Designing a minibinder against a polymorphic toxin type 50 domain

This site mixes lysines, arginines and histidines with glycine-rich loops and a few hydrophobic side chains. A binder has to satisfy charges and exposed backbone while paying for the water it strips from them. The target is a polymorphic toxin type 50 domain-containing protein from Pseudomonadota, and the binder is a helical miniprotein of 75 residues. All structures here are modeled, so every effect on binding is a prediction rather than a measurement.

Target sequence, possibly one domain of the protein: MPSENAENGLGDKNSSVIKINKGQQNKHIEGTNEFKTAGSSGDIRSIINVSPDSLLPKVGTGEQVGNIKVGLPGSKERVDFGKVIGNFVDKDTGQAIPTTRGIVHYGKNGVHIVPSRPK

Starting binder: VSFMSEEEWEAAMREYEAPFEELVRELRARGASKEEIKAAVAAAVQKDMEKGSDGEPLDPDEIEIYSAVLRRILR

Computed backbone of the complex, before any changes:
Amino acid sequence: MPSENAENGLGDKNSSVIKINKGQQNKHIEGTNEFKTAGSSGDIRSIINVSPDSLLPKVGTGEQVGNIKVGLPGSKERVDFGKVIGNFVDKDTGQAIPTTRGIVHYGKNGVHIVPSRPK
Amino acid sequence: VSFMSEEEWEAAMREYEAPFEELVRELRARGASKEEIKAAVAAAVQKDMEKGSDGEPLDPDEIEIYSAVLRRILR
């Protein structure tokens, strides 16, 4: 058996794994280097207060935002997670508003979840 | 980790680009210049990307799509 390509041609569910893109997600977690770097550049960011991995079961259940089909890199969906996940931070006022809603950003290296304006 | 195949990505990009290609055709029919078409397409793509952003910068995957659309439609 010189070839190690034993499972070719089978599309199944276990070949599709949604995971958190830590580098992008960390921009929304207080205390991370990525968050500090964004703050040093003057970017005001909404802040997630729960484990991002805990939100993965609801990824894919929201409503598409924008015109890119949900699930594809660059696509977005708004999900109501049913519990407060963090603060939406208004860029004009700096006001932090607790929210149950987030925008799931899909990318080549995973998803990241940004708290979204409540309602 | 396995994600979207190159073929699936290309098909998704063609679907995404279709309304912008239609915009280009309409503007050409009206006699718009190359520069006017470029500006209109860039504005339309950015408007779509800003949906749901709440004023946050585009992430790298969004920037890649923005750049790819402009290159493909405008040459």
């Amino acid at each position: 058996m010189p070839s190690e390509n034993a499972e070719n041609g089978l599309g199944d569910k276990n070949s599709s794994v949604i995971k958190i893109n830590k580098g992008q997600q960390n921009k929304h977690i207080e205390g991370t280097n990525e968050f500090k770097t964004a703050g040093s550049s003057g970017d005001i960011r909404s802040i997630i207060n729960v484990s991002p991995d805990s939100l993965l079961p609801k990824v894919g259940t929201g409503e598409q935002v924008g015109n890119i089909k949900v699930g594809l890199p660059g696509s977005k969906e708004r999900v109501d997670f049913g519990k407060v996940i963090g603060n939406f931070v208004d860029k004009d006022t700096g006001q932090a508003i607790p929210t149950t809603r987030g925008i799931v950003h899909y990318g080549k290296n995973g998803v990241h979840i940004v708290p979204s304006r409540p309602k | 980790v396995s994600f979207m195949s190159e073929e699936e990505w290309e098909a998704a990009m063609r679907e995404y680009e279709a309304p912008f290609e239609e915009l280009v055709r309409e503007l050409r029919a009206r006699g718009a210049s190359k520069e006017e078409i470029k500006a209109a397409v860039a504005a339309a793509v950015q408007k779509d990307m800003e949906k749901g952003s709440d004023g946050e910068p585009l992430d790298p995957d969004e920037i890649e799509i923005y750049s790819a659309v402009l290159r493909r439609i405008l040459r």

Round 1 tries G55P/E62R. The binder's loop residue G55 grazes target K91, while E62, in helix 3, forms a salt bridge with target K76. The pair ranks far worse than the start. The binder repositions, with P55 against K91 and R62 against target G74 and K76. Repulsion between arginine and lysine is a likely cost, though proline may also strain the loop.

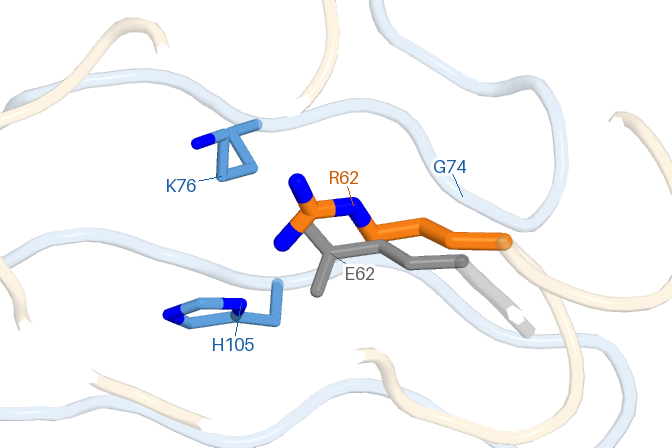
E62R near target G74, K76 and H105, with the old side chain gray, the new one orange and target residues blue. Here and below, any dashes link polar atoms that lie close in one sampled model; the text follows the consensus of the predictions, so the two can differ.

Round 2 makes G55A/P57K in that binder loop, where G55 skims target K91 and P57 lightly brushes target D43 and R45. Predicted affinity falls sharply. A55 meets K91 and K57 gains a salt bridge to D43, but binder D48 loses its packing against target G66. The loop's shape may depend on glycine's flexibility, proline's rigidity or both.

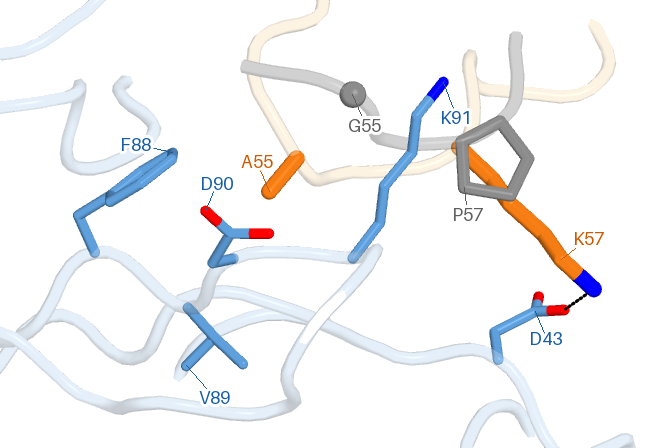
G55A/P57K, with the old binder overlaid on the new pose, near target D43, F88 and K91.

Round 3 brings S2T/D48S. Binder S2 lies loosely by target S15 and V17. D48, in helix 2, rests against target G66 and N67, hydrogen-bonding to the latter's backbone and side chain. This variant ranks worse. T2 makes only glancing contacts, and S48 loses the hydrogen bonds as the binder moves. Serine is probably too short to replace the carboxylate, although the swaps cannot be separated.

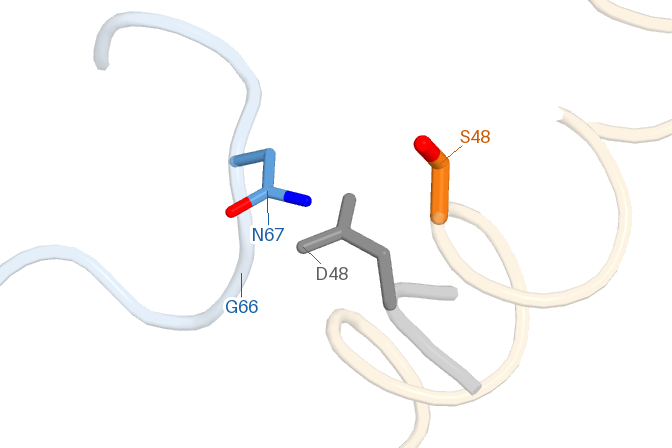
D48S beside target G66 and N67.

In round 4, V1E/D61N changes a terminal valine with no stable partner and a helix 3 aspartate that sits against target G107 and hydrogen-bonds to the K108 backbone. The result is predicted to be very damaging. E1 hardly reaches the target, and N61 loses the backbone bond. That loss is a plausible cause, since an amide generally accepts hydrogen bonds less strongly than a carboxylate.

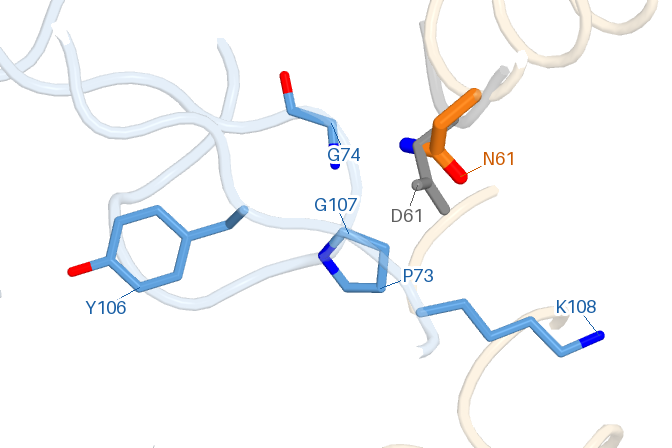
D61N with target P73, G74 and Y106 through K108.

Round 5 makes the single swap E62Q, removing the charge that pairs with target K76. The design is predicted to bind more tightly and becomes the current lead. Q62 lies against target G74, without the salt bridge. Perhaps that ion pair does not repay the cost of dehydrating glutamate, so a neutral side chain of similar size fits better.

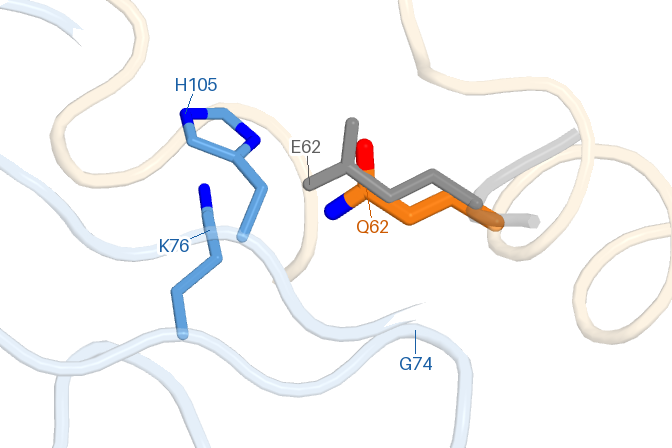
E62Q among target G74, K76 and H105.

Round 6 tests G55A/I65E, altering the glycine near target K91 and a helix 3 isoleucine that leans on target I68. It ranks far below the current lead. A55 contacts K91, while E65 leaves I68 for target P73 and G74. Trading hydrophobic contact for an unpaired charge looks costly, but G55A may share the blame.

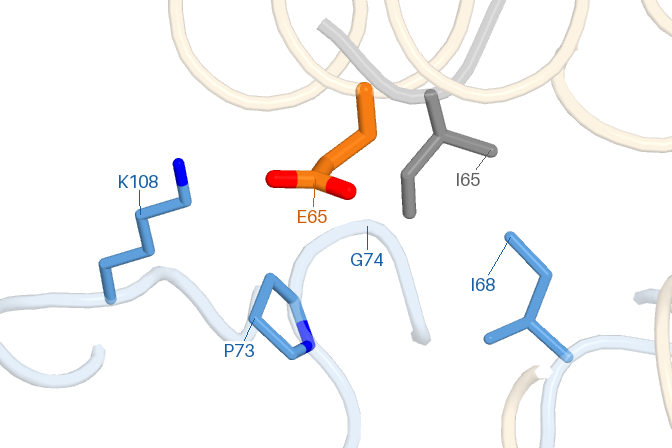
I65E with target I68, P73, G74 and K108.

Round 7 applies Q62R to the glutamine lying against target G74. Predicted affinity drops steeply. Arginine keeps that contact, but binder D59 loses its hydrogen bond to target H105, and binder D61 comes off target P73. Arginine is therefore unfavorable by itself, probably because its bulk and positive charge fit poorly near target K76.

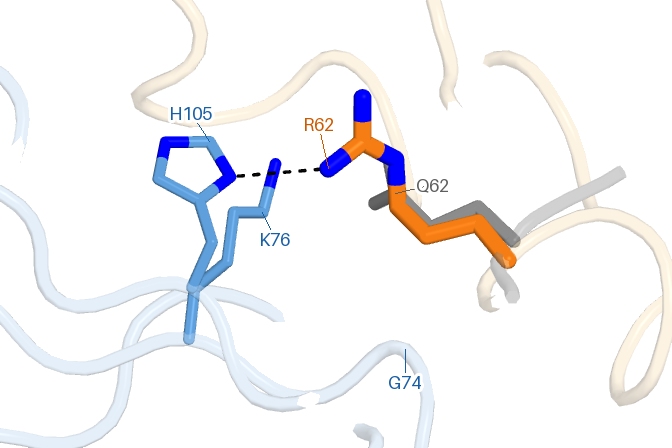
Q62R beside target G74, K76 and H105.

Round 8 changes helix 1 with W9E/A12G. W9 covers target L72 and P73, and A12 also touches L72. The pair is predicted to be advantageous and joins E62Q in the current lead. E9 still meets L72, G12 scarcely does, and binder S2 gains a hydrogen bond from its backbone to target S16. The contacts do not readily explain the gain, though added negative charge may suit this basic surface.

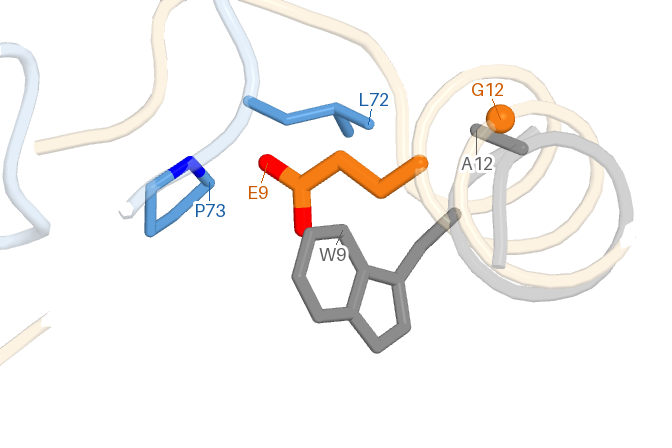
W9E/A12G next to target L72 and P73.

Round 9, D48N/D61A, replaces the aspartates that hydrogen-bond to target N67 and the K108 backbone, respectively. The variant is predicted to bind much more weakly. In an altered pose, N48 holds the N67 side chain but not its backbone, and A61 cannot bond to K108. Together with rounds 3 and 4, this suggests that bonds from carboxylates to the target backbone matter, though neither aspartate is changed alone.

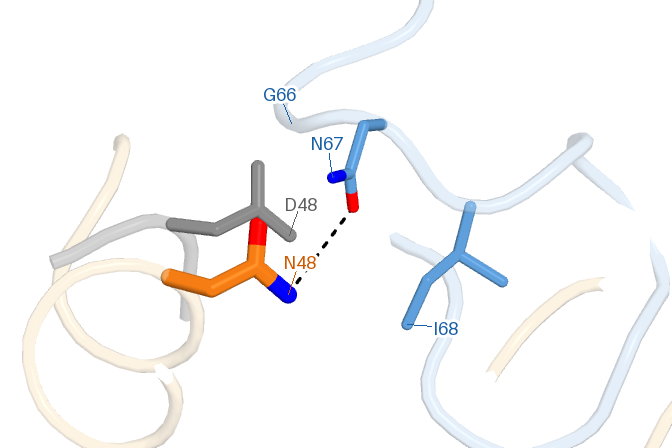
D48N alongside target G66, N67 and I68.

Round 10 tries K51V, at a loop lysine that contacts target G66 and bonds through its own backbone to target K76. The ranking is far worse. V51 keeps that bond and meets target V65, but the binder resettles and its M4 leaves target K69 and L72. A beta-branched side chain here may disturb how the whole binder sits.

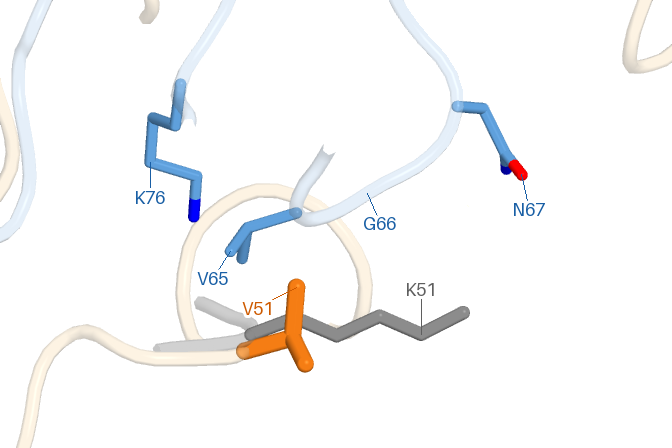
K51V with target V65, G66, N67 and K76.

Round 11 makes V1Q/M4F in the binder's N-terminal loop. V1 has no lasting contact, while M4 lies across target K69, G71 and L72. Predicted affinity rises, and both swaps enter the current lead. Q1 hydrogen-bonds to the backbone of target V17 and pairs backbone to backbone with target K108. F4 keeps methionine's partners, and binder F3 gains contact with G71. The new bonds, the more rigid ring or both could be securing this segment.

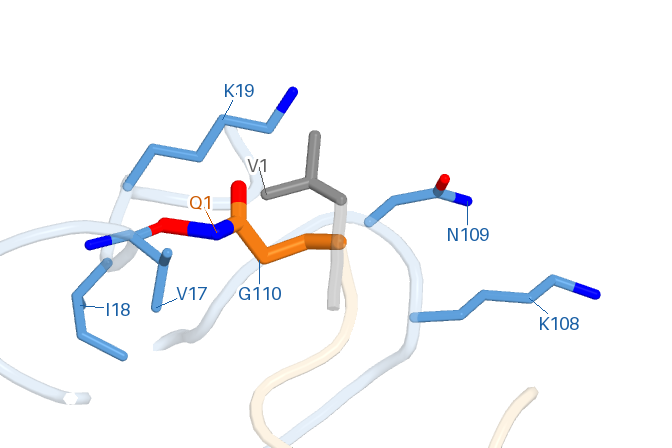
V1Q near target V17 through K19 and K108 through G110.

Round 12 introduces D59T, where the loop aspartate hydrogen-bonds to target H105 and touches H112. The swap is predicted to be tolerated, ranking about level, and is not kept. T59 rests against H105, and binder Q62 gains a bond to the backbone of target G74, which may offset the lost interactions.

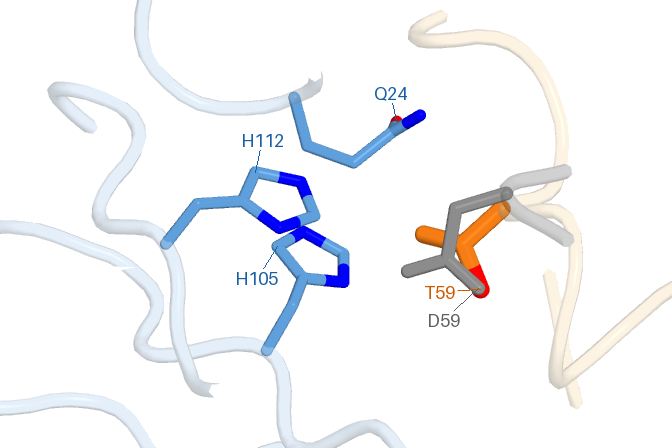
D59T among target Q24, H105 and H112.

Round 13 tests F4W/E50W. F4 covers target K69, G71 and L72, while E50, in helix 2, only grazes target K76. The design ranks worse. W4 adds contact with target L10 and a bond to the V70 backbone, W50 stays peripheral, and binder Q1 loses its bond to target V17. The larger ring at position 4 may displace the terminus, but a cost from W50 is also possible.

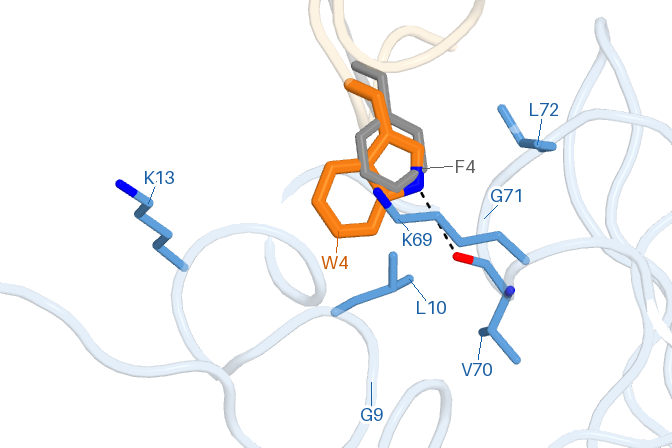
F4W with target L10, K13 and K69 through L72.

In round 14, Y16V/P60Y replaces a helix 1 tyrosine spanning target N67 and I68 and a helix 3 proline touching target Q24. Predicted affinity falls a long way. V16 retains only I68, Y60 hardly meets Q24, and binder E56 and D59 lose their links to target R45 and H105. Reduced aromatic coverage and a disturbed entry into helix 3 are both plausible causes.

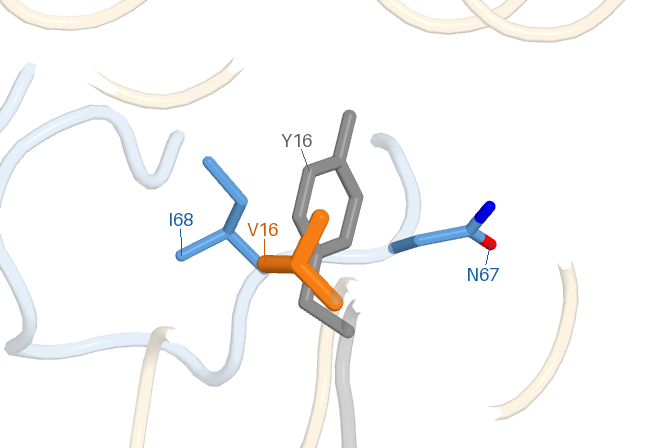
Y16V beside target N67 and I68.

Round 15, F3Y, adds a hydroxyl to the N-terminal loop ring nestled among target V17, I18, G71 and Y106. The ranking is essentially unchanged, so F3 stays. Y3 keeps these partners except V17, which also loses its bond from binder Q1. The shared aromatic ring seems to do most of the work.

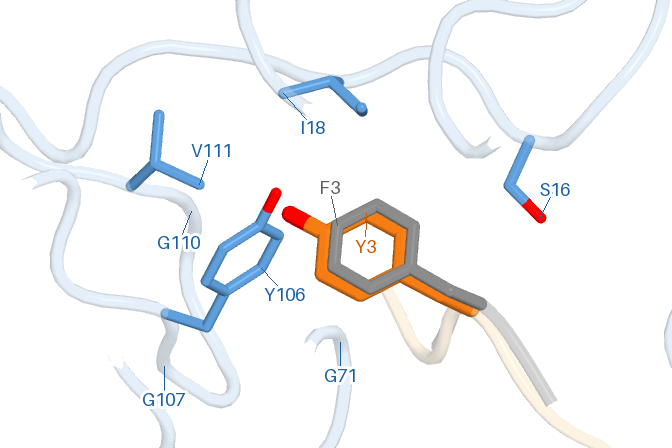
F3Y near target I18, G71 and Y106.

Round 16 makes F4M/G12Y, where F4 covers target K69, G71 and L72, and G12 just brushes L72. The combination is predicted to be highly damaging. Y12 meets L72, but M4 has no stable contact and binder Q1 loses its hydrogen bonds. Since methionine reaches this patch in earlier designs, tyrosine may be crowding out the N-terminal loop.

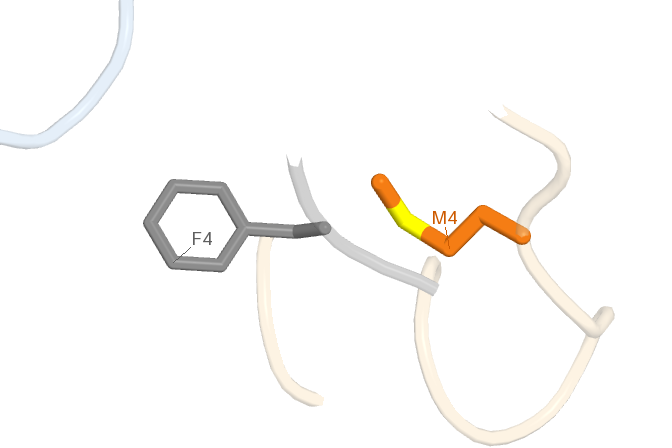
F4M, with the old binder overlaid on the new pose and no target residue close enough to draw.

The best design overall comes from round 11 and carries V1Q/M4F/W9E/A12G/E62Q. It ranks far better than the start, and its interface is modeled with confidence.

Final binder: QSFFSEEEEEAGMREYEAPFEELVRELRARGASKEEIKAAVAAAVQKDMEKGSDGEPLDPDQIEIYSAVLRRILR

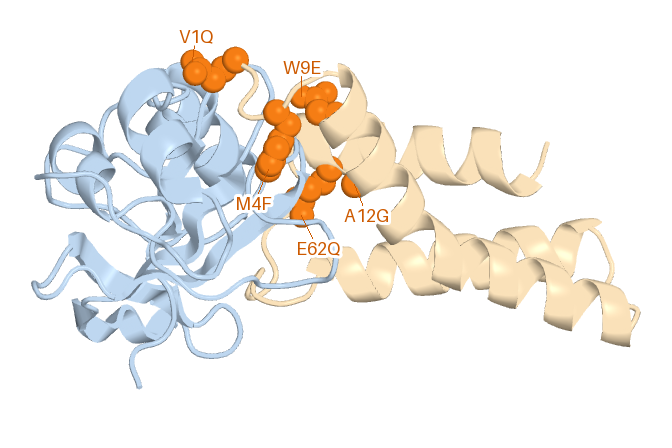
The final complex, with the target pale blue, the binder pale orange and side chains that differ from the start as orange spheres.

The predictions favor a binder that engages this target's exposed backbone, with D48 at target N67, D61 at target K108, and Q1 at target V17 and K108. They also favor hydrophobic cover: phenylalanine or tyrosine at binder position 3, phenylalanine at 4, and Y16 and I65 near target I68. E9 with G12 is preferred to the original pair. Much of this evidence comes from paired swaps, so individual contributions remain uncertain.

Single swaps give firmer guidance. Binder position 62 prefers neutral glutamine to glutamate or arginine, 51 prefers lysine to valine, and 59 accepts aspartate or threonine. The models argue against arginine near target K76 and, less directly, against bulk at binder position 12 or replacing its G55, P57 and P60. Across this site, a new salt bridge or a larger contact patch is not enough by itself to raise predicted affinity.